# Shaping a minibinder for a sigma-70 factor

The target is a bacterial sigma-70 family RNA polymerase sigma factor, possibly a single domain of it.

Target sequence: MSADMKSYVSELLEGYRARERKIAVLRYDLEHPSEVGVTEQIEAMNYGSGEGVGHSKGHVSNKTLYIALNYEEQAKQLNAESAKEIADELFILERRQKKLLYYISLLEKRQAEVVRMVYMEGVSTKKAAEQHGLTVRTIERIRKDAVDNLAEMYAYSERYNG

Starting binder sequence: SNKDERIKYLKVQIEAVKNRIDNYKKHLEDDEDSLKSVIEKFDSSDEEAEDYIEYLKLLIKFFKKTIKMLRKNLKRIEKKLKELENQ

Predicted starting complex, target first:
């Protein structure tokens, strides 16, 4: 079991909550396509319809400026390529979260409880120690042993998958 | 001439919205084809495939919603053009 695998698992655990927030944001963006661009197209048509005042050569008309401004607002709408990228990232992130949660479920019961409390719920090791009737030192040892066991699981998986 | 400029502007916007609808329809068709391919290869025990199917369905729903909004917008613009031409 390499030190690189222990470092990888530690980073994976520490980033769990940040990845949960990222998943929530990306899912929201994909589920709620922007209506700003649609509304602005309608308003651009209405706004530009009544105010045609001719300008001399070389000047940008209010209509032309209005079209340019609405073109920029339409660029803010989530495009098809961005939507595909978001969906792909969601798939990768959620698969990563599921694998970690599954391996945590294979830990000894106390190790799994400590890992979930510290990394997934964000509870301090002091509070985790209080809730388990243990010392902070004992909680830290359980956490370290859990990381070692998880790293072994990831190393085993990597050997057979690649 | 101001009426003629408004008519020209509306026609440009109609064509722009139609082009966006066509682009999204192409992406929707590609994603629906991908979904069909994954489902045909689907083994009920393949959790990764099931997760991928879920995200393809989410993406397909995004394109369907966006196309629906653009078609509604297109009808509104076309109605405005018709009203202006009948003045």
């Amino acid at each position: 079991m390499s030190a690189d695998m222990k470092s990888y698992v530690s980073e994976l655990l520490e980033g769990y909550r940040a990845r949960e927030r990222k998943i929530a944001v990306l899912r929201y963006d994909l589920e709620h396509p922007s209506e700003v661009g649609v509304t602005e197209q309608i308003e651009a048509m209405n706004y530009g319809s009544g105010e045609g005042v001719g300008h001399s050569k070389g000047h940008v008309s209010n209509k032309t400026l209005y079209i340019a401004l609405n073109y920029e607002e339409q660029a803010k709408q989530l495009n098809a390529e961005s939507a595909k990228e978001i969906a792909d990232e969601l798939f990768i992130l959620e698969r990563r979260q599921k694998k970690l949660l599954y391996y945590i479920s294979l830990l000894e019961k106390r190790q799994a409880e400590v890992v979930r409390m510290v990394y997934m719920e964000g509870v301090s090791t002091k509070k985790a120690a209080e809730q388990h009737g243990l010392t902070v030192r004992t909680i830290e040892r359980i956490r370290k042993d859990a990381v070692d066991n998880l790293a072994e699981m990831y190393a085993y998986s990597e050997r057979y998958n690649g | 001439s101001n009426k003629d400029e408004r008519i020209k502007y509306l026609k440009v916007q109609i064509e722009a919205v139609k082009n966006r609808i066509d682009n999204y329809k192409k992406h929707l068709e590609d994603d629906e084809d991908s979904l069909k391919s994954v489902i045909e290869k689907f083994d009920s025990s393949d959790e990764e495939a099931e997760d991928y199917i879920e995200y393809l369905k989410l993406l397909i729903k995004f394109f369907k919603k966006t196309i629906k909004m653009l078609r509604k917008n297109l009808k509104r613009i076309e109605k405005k053009l018709k009203e202006l031409e009948n003045q």

All structures and binding effects here are computed rather than measured, and may be mistaken.

## Along the binder's second helix

The first design gives the binder aspartate in place of Glu5, valine in place of Tyr52 and isoleucine in place of Leu59. Engineered into the starting sequence, these swaps loosen predicted binding. Originally, Tyr52 rests against target Phe91 and Leu59 against target Ala83, Lys84 and Ala87, while Glu5 has no stable partner. The variant cannot be placed reliably, but valine and isoleucine both branch near the backbone and may suit this helix less well.

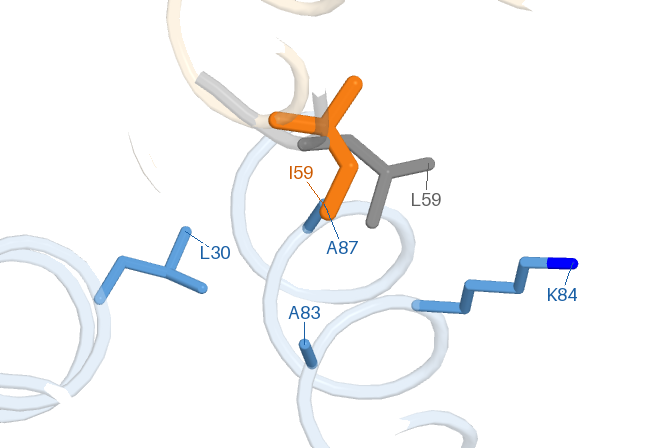
Isoleucine (orange) in place of Leu59 (gray), with target Leu30, Ala83, Lys84 and Ala87 in blue. Throughout, dashed lines are the polar contacts of just the one model drawn; a bond that most other predictions lack is treated as absent in the text.

Next come lysine in place of Arg6, isoleucine in place of Tyr9 and histidine in place of Phe62. This variant's predicted grip is far looser than before, and its position is uncertain. In the starting binder, Arg6 hydrogen-bonds to target Ser49, Tyr9 meets target Met45 and Ile67, and Phe62 nestles among target Leu30, Pro33, Leu78 and Ala83. That nonpolar pocket probably suits a smaller, more polar histidine poorly.

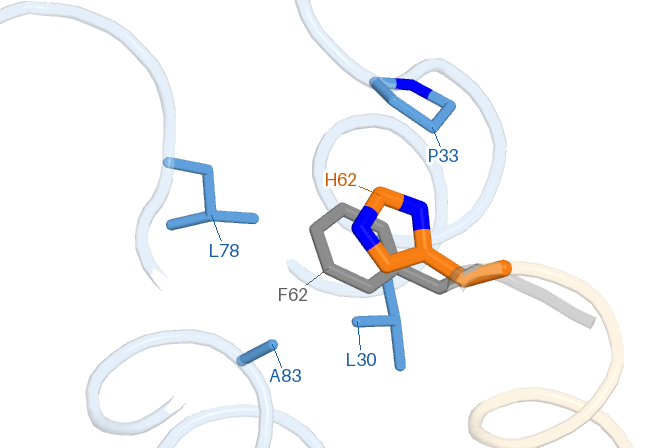
Histidine in place of Phe62, overlaid on the earlier pose, with target Leu30, Pro33, Leu78 and Ala83.

A variant with aspartate in place of Glu5, serine in place of Arg20, tryptophan in place of Glu47 and tyrosine in place of Phe62 shows poorer predicted binding. Of the replaced residues, only Phe62 is substantially engaged with the target. Burying a hydroxyl in its pocket may be costly, although no dependable model of the complex supports that guess.

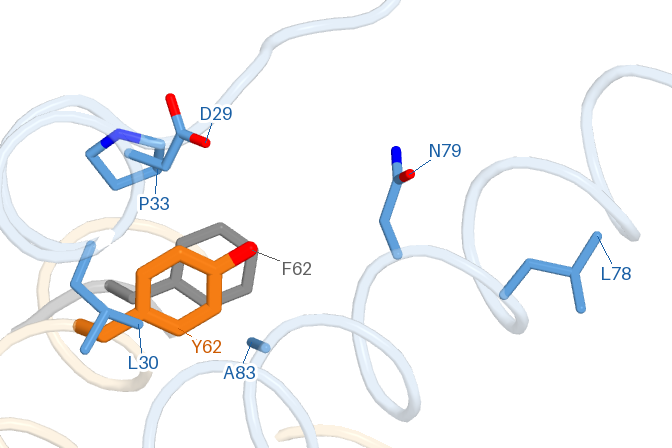
Tyrosine in place of Phe62, near target Leu30, Pro33, Leu78 and Ala83.

Another design combines alanine in place of Val17, tyrosine in place of Glu47, serine in place of Glu48 and glutamate in place of Leu70. In predicted binding, it is a step backward. The new contacts are unknown, but serine is probably too short to reach target Phe91 and Arg95 as Glu48 does. Leu70 has no lasting target contact, so a charge there might instead disturb the binder's own fold.

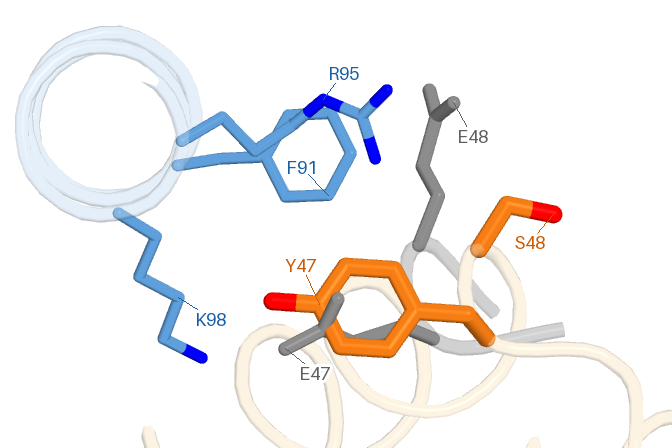
Serine in place of Glu48 and tyrosine in place of Glu47, with target Phe91, Arg95 and Lys98.

With asparagine in place of Leu59 and methionine in place of Leu70, the binder is expected to hold on far more loosely. No trustworthy arrangement emerges. Plausibly, a polar amide gives up water for little return on the patch around target Ala83 and Ala87 that leucine covers. The starting binder remains the current lead.

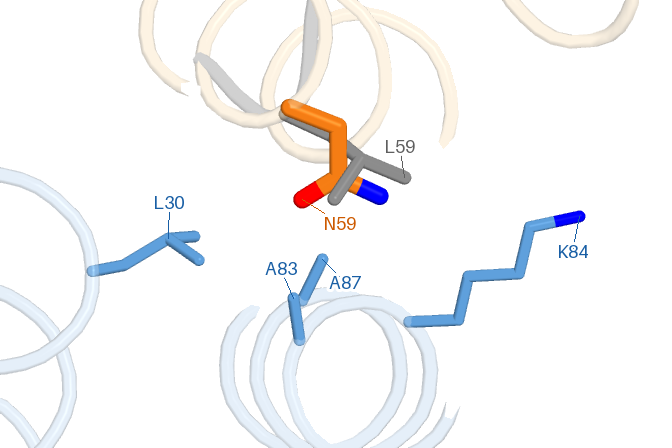
Asparagine in place of Leu59, overlaid on the earlier pose, with target Ala83, Lys84 and Ala87.

## Around the target's Phe91 and Ala80

Engineered into the current lead, lysine in place of Tyr52 and serine in place of Thr66 tighten predicted binding. Lys52 keeps the contact with target Phe91 and adds a salt bridge to target Asp88, a pairing suited to its hydrocarbon stem and charged tip. Position 66 only grazes target Pro33 either way. The binder also shifts, pairing Glu47 with target Lys98 and easing Arg6 off target Ser49. The new charge pairs may explain the gain, and both swaps carry forward.

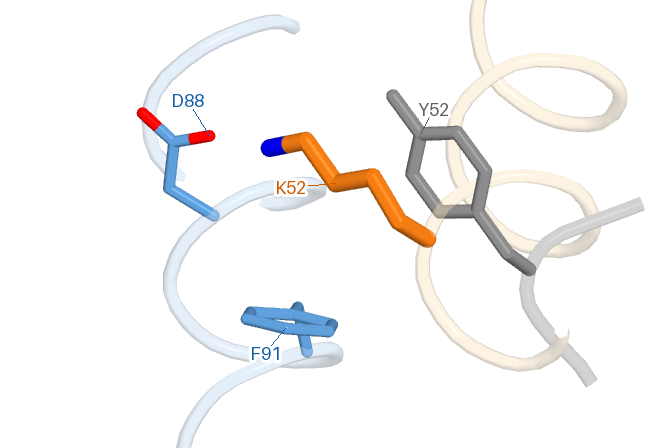
Lysine in place of Tyr52, with target Asp88 and Phe91.

Now take phenylalanine in place of Tyr24, glutamine in place of Glu48 and tyrosine in place of Phe62. The modelled grip is far looser than before. Position 24 loses its hydrogen bond to the backbone of target Leu78, and position 62 loses contact with that same residue. Gln48 keeps target Arg95 but leaves target Phe91, and both newly gained salt bridges disappear. The damage is too widespread to assign to one swap.

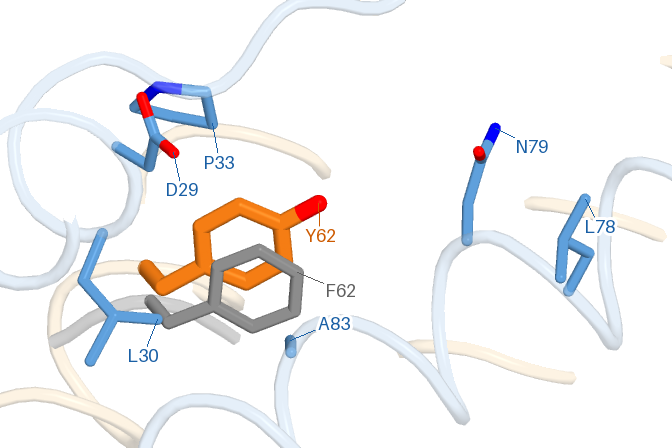
Tyrosine in place of Phe62, with target Leu30, Pro33, Leu78 and Ala83.

The variant carrying alanine in place of Lys8, lysine in place of Tyr9, asparagine in place of Glu48 and lysine in place of Asp51 shows much poorer computed binding. In the current lead, Lys8 touches target Asn62, Tyr9 lies against target Ile42, Asn46 and Leu65, and Asp51 forms salt bridges with target Arg95 and Lys98. The variant's placement is unresolved, but reversing the charge at 51 likely turns attraction into repulsion.

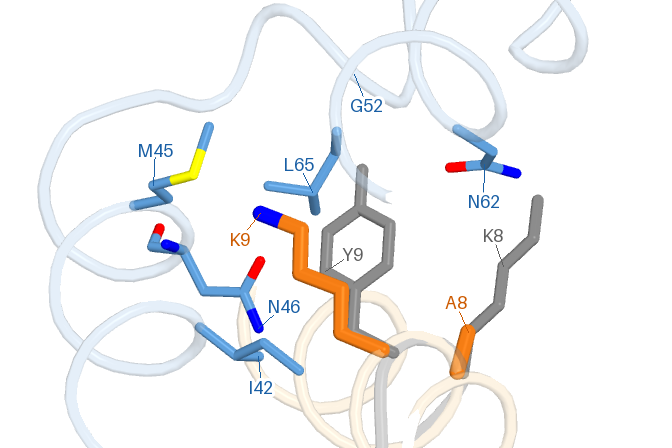
Lysine in place of Tyr9 and alanine in place of Lys8, overlaid on the earlier pose, with target Ile42, Asn46, Asn62 and Leu65.

In predicted binding, phenylalanine in place of Tyr24 with glutamine in place of Glu54 is neither a gain nor a loss. Phe24 trades the hydrogen bond to target Leu78 for contact with target Ala80, and Gln54 gives up a salt bridge to target Arg27. As the binder shifts, Tyr9 reaches target Tyr66 and Gln13 hydrogen-bonds to target Asn70, perhaps compensating. The current lead stays.

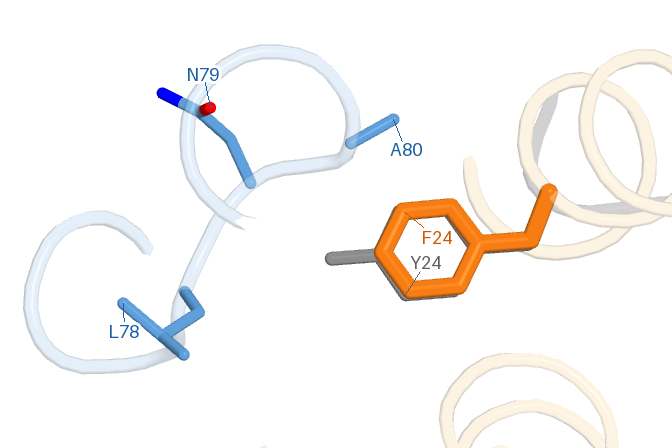
Phenylalanine in place of Tyr24, with target Leu78, Asn79 and Ala80.

## The binder's first helix and the adjoining face of its second

With phenylalanine in place of Glu5, tyrosine in place of Val12, tryptophan in place of Tyr24 and leucine in place of Ile77, the binder is predicted to hold on far more loosely. Every new ring finds a partner: Phe5 at target Asn62 and Leu65, Tyr12 at target Tyr66, and Trp24 at target Asn79. But the binder moves, Leu58 leaves target Leu30 and Glu31, and hydrogen bonds to target Leu78 and Glu94 vanish. Added bulk may make local contacts at the expense of overall fit.

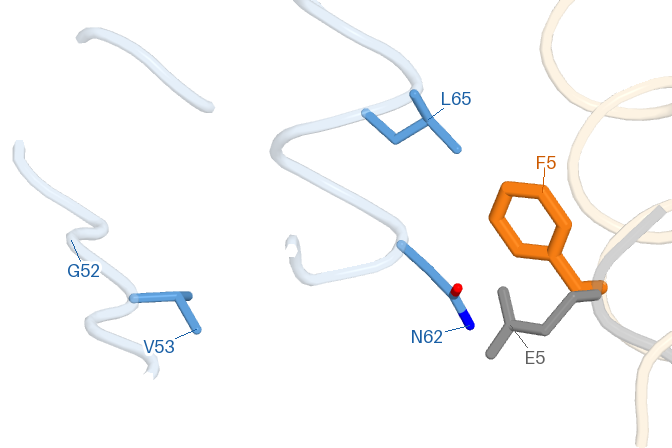
Phenylalanine in place of Glu5, with target Val53, Asn62 and Leu65.

Built into the current lead, histidine in place of Val17, phenylalanine in place of Tyr24, valine in place of Tyr55 and tyrosine in place of Lys80 tighten modelled binding. Where Lys80 hardly reaches the target, Tyr80 leans on target Ile42 and hydrogen-bonds to target Asn46. Val55 gives up tyrosine's hydrogen bonds to target Arg27 and Glu94 but fits against nonpolar target Ala87 and Phe91. Phe24 meets target Asn79 and Ala80, while His17 has no consistent partner.

The binder resettles, bringing Arg6 to target Met45 and letting Arg20 bond to the backbone of target Leu78, though Glu47 loses its salt bridge and Leu58 its packing. No single swap can take the credit, and all four carry forward.

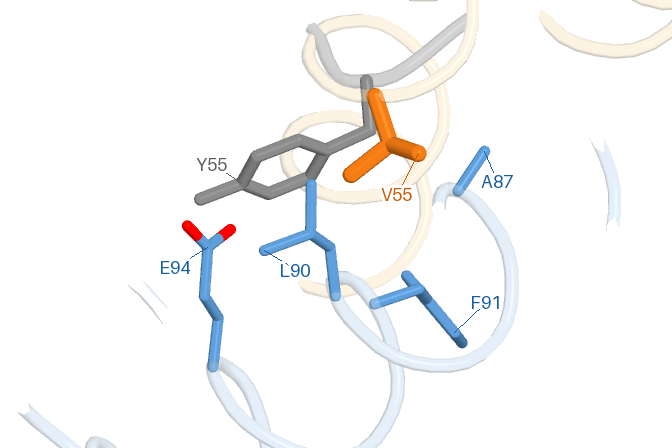
Valine in place of Tyr55, with the old binder overlaid on the new pose, beside target Ala87, Leu90, Phe91 and Glu94.

Given phenylalanine in place of Lys52 and tyrosine in place of Asn73, the binder's computed grip is far looser than before. Phenylalanine cannot reproduce lysine's salt bridge to target Asp88, and tyrosine may be too large where Asn73 hydrogen-bonds to the backbone of target Val36. Without a reliable structure, either could be responsible.

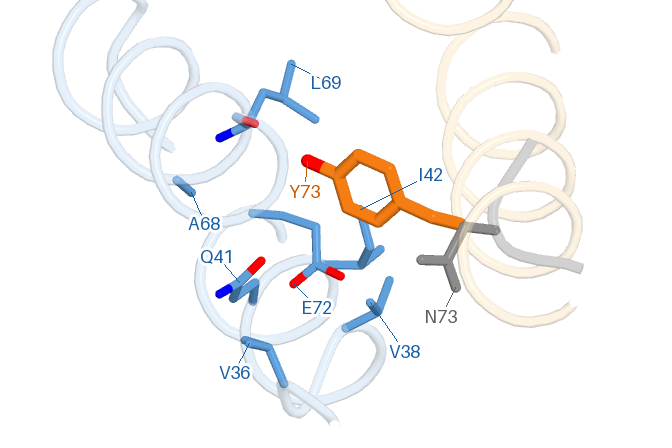
Tyrosine in place of Asn73, near target Val36, Val38, Gln41 and Ile42.

A variant with methionine in place of Tyr9 and asparagine in place of Met69 shows essentially unchanged predicted binding. Position 9 moves from target Met45 to target Lys63 and Tyr66, while the shorter Asn69 keeps target Glu35 but loses target Pro33. Elsewhere, Gln13 gains target Tyr66 and Leu58 regains target Glu31. The exchanges appear to balance, and neither swap is kept.

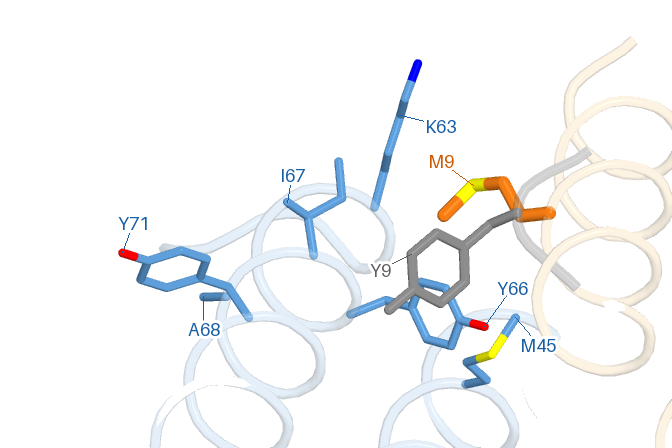
Methionine in place of Tyr9, near target Met45, Lys63 and Tyr66.

The next design has methionine in place of Gln13, tyrosine in place of Phe63 and glutamine in place of Leu70. In predicted binding, it improves on the current lead. Gln13 only skims target Gln74, whereas Met13 lies against target Val38 and Gln41. Tyr63 keeps its ring on target Ala80 and adds a hydrogen bond to that residue's backbone. Gln70 bonds to target Gln74 and Gln77, as leucine cannot. Binder Arg20 joins this polar network, and Asn2 bonds to target Ser49. These additions may act together, and all three swaps carry forward.

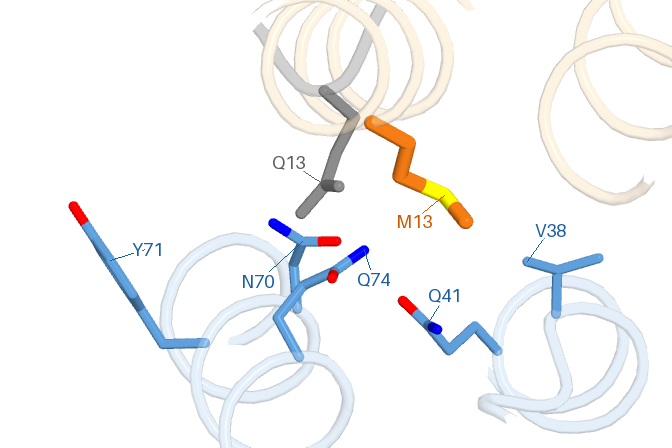
Methionine in place of Gln13, near target Val38, Gln41 and Gln74.

With methionine in place of Tyr9, aspartate in place of Asn19 and valine in place of Leu84, the binder is expected to hold on about as tightly as the current lead, which stays. Met9 retains target Met45 and Tyr66 and adds target Asn62 and Lys63, suggesting that a flexible nonpolar chain can substitute for the ring. Positions 19 and 84 remain off the interface, and Asn2 loses its bond to target Ser49.

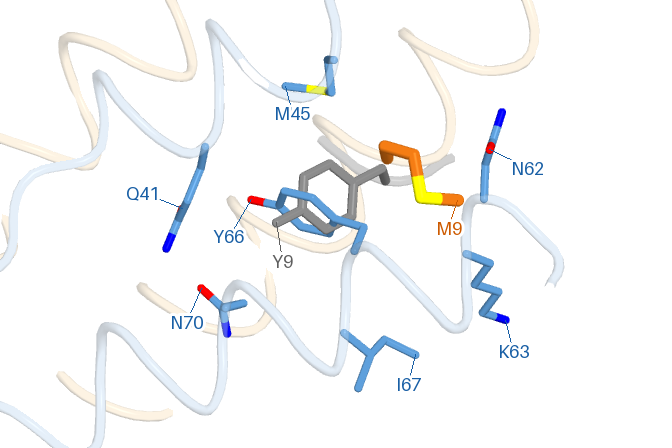
Methionine in place of Tyr9, with target Met45, Asn62, Lys63 and Tyr66.

## Beside the target loop from Pro33 to Val36

Engineered into the current lead, glutamate in place of Asn2 and alanine in place of Asn73 preserve predicted binding. Glu2 lets go of target Ser49. Ala73 touches target Val36 but loses asparagine's hydrogen bond there and its contact with target Val38, and Asp31 loses its salt bridge to target Lys84. The contacts do not explain why these losses cost so little. Neither swap is kept.

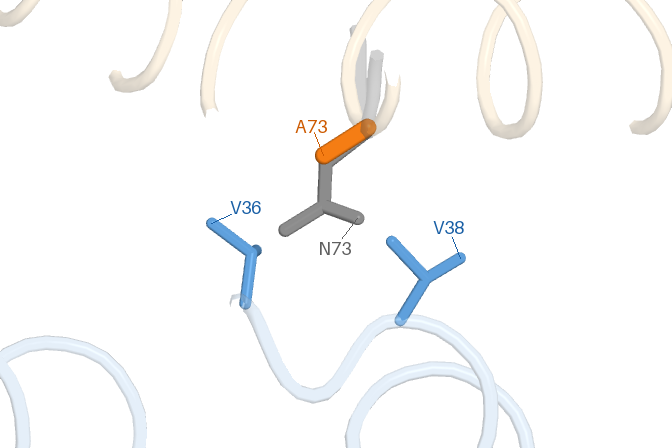
Alanine in place of Asn73, with target Val36 and Val38.

Consider lysine in place of Glu48, aspartate in place of Lys52, methionine in place of Phe62 and leucine in place of Lys65. The predicted grip is far looser than before, with no credible placement. The charge reversals could set Lys48 against target Arg95 and Asp52 near target Asp88, both repulsive pairings. The Phe62 pocket also loses its ring, and leucine's side chain cannot replace Lys65's hydrogen bond to the backbone of target Glu31.

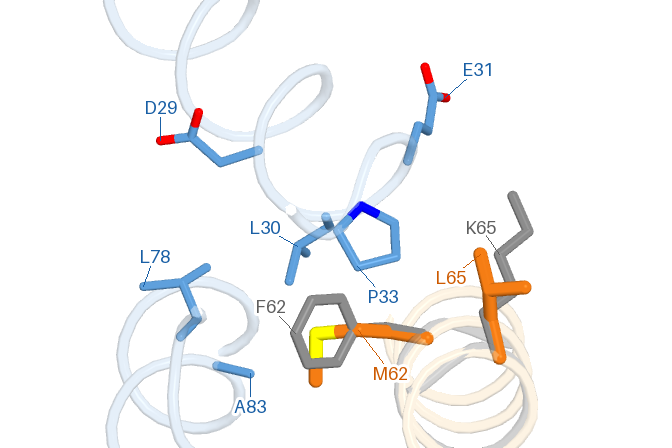
Methionine in place of Phe62 and leucine in place of Lys65, overlaid on the earlier pose, with target Leu30, Glu31, Pro33 and Leu78.

The variant with glutamine in place of Val12 and asparagine in place of Met69 shows about the same computed binding and is not adopted. Position 12 loses a glancing contact with target Ile67. Asn69 stays beside target Glu35 and exchanges contact with target Pro33 for a hydrogen bond to the backbone of target Ser34. That may offset contacts lost by binder Asn2, Tyr9 and Arg20.

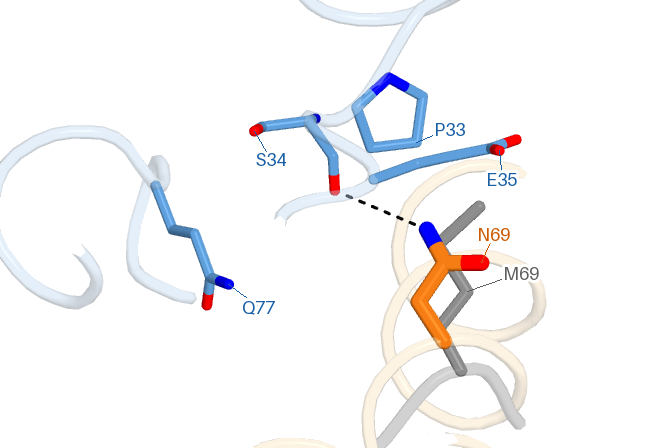
Asparagine in place of Met69, with target Pro33, Ser34 and Glu35.

## The whole interface

The best design carries Met13, His17, Phe24, Lys52, Val55, Tyr63, Ser66, Gln70 and Tyr80. It is predicted to bind far better than the starting binder, with a confidently modelled interface.

Final binder sequence: SNKDERIKYLKVMIEAHKNRIDNFKKHLEDDEDSLKSVIEKFDSSDEEAEDKIEVLKLLIKFYKKSIKMQRKNLKRIEKYLKELENQ

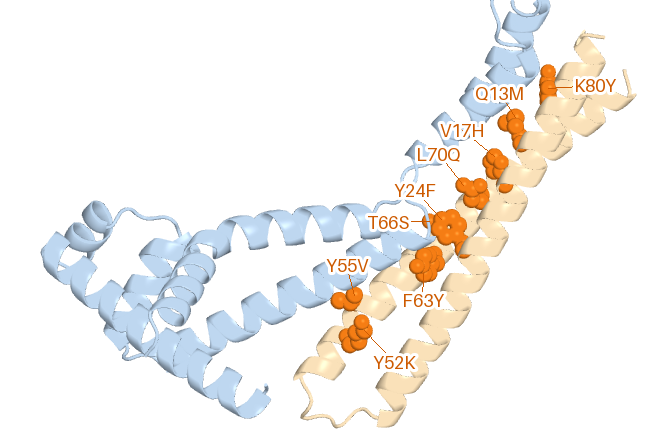
The final complex, with the target pale blue, the binder pale orange and side chains that differ from the start as orange spheres.

The predictions favor a nonpolar center on the binder's second helix: Phe62 among target Leu30, Pro33, Leu78 and Ala83, Leu59 over target Ala83 and Ala87, and Val55 against target Phe91. Beside it they favor acidic Glu48 and Asp51 facing the basic patch of target Arg95 and Lys98. Lysine suits position 52, although in the final model it keeps only its contact with target Phe91.

Farther out, the favored binder covers target Val38 and Ile42 with Met13 and Tyr80, and sets aromatic rings at 24 and 63 against target Ala80. Its His17, Arg20 and Gln70 supply hydrogen bonds around target Gln74 and Gln77. Binder positions 2 and 69 appear tolerant, 9 accepts tyrosine or methionine, and 73 accepts asparagine or alanine.

The predictions argue against replacing binder Leu59 or Phe62, reversing the charges at 48, 51 or 52, putting a large ring at 73, or loading the first helix with several bulky aromatics at once. Because every swap is tested alongside others, each of these preferences is an inference from combined changes.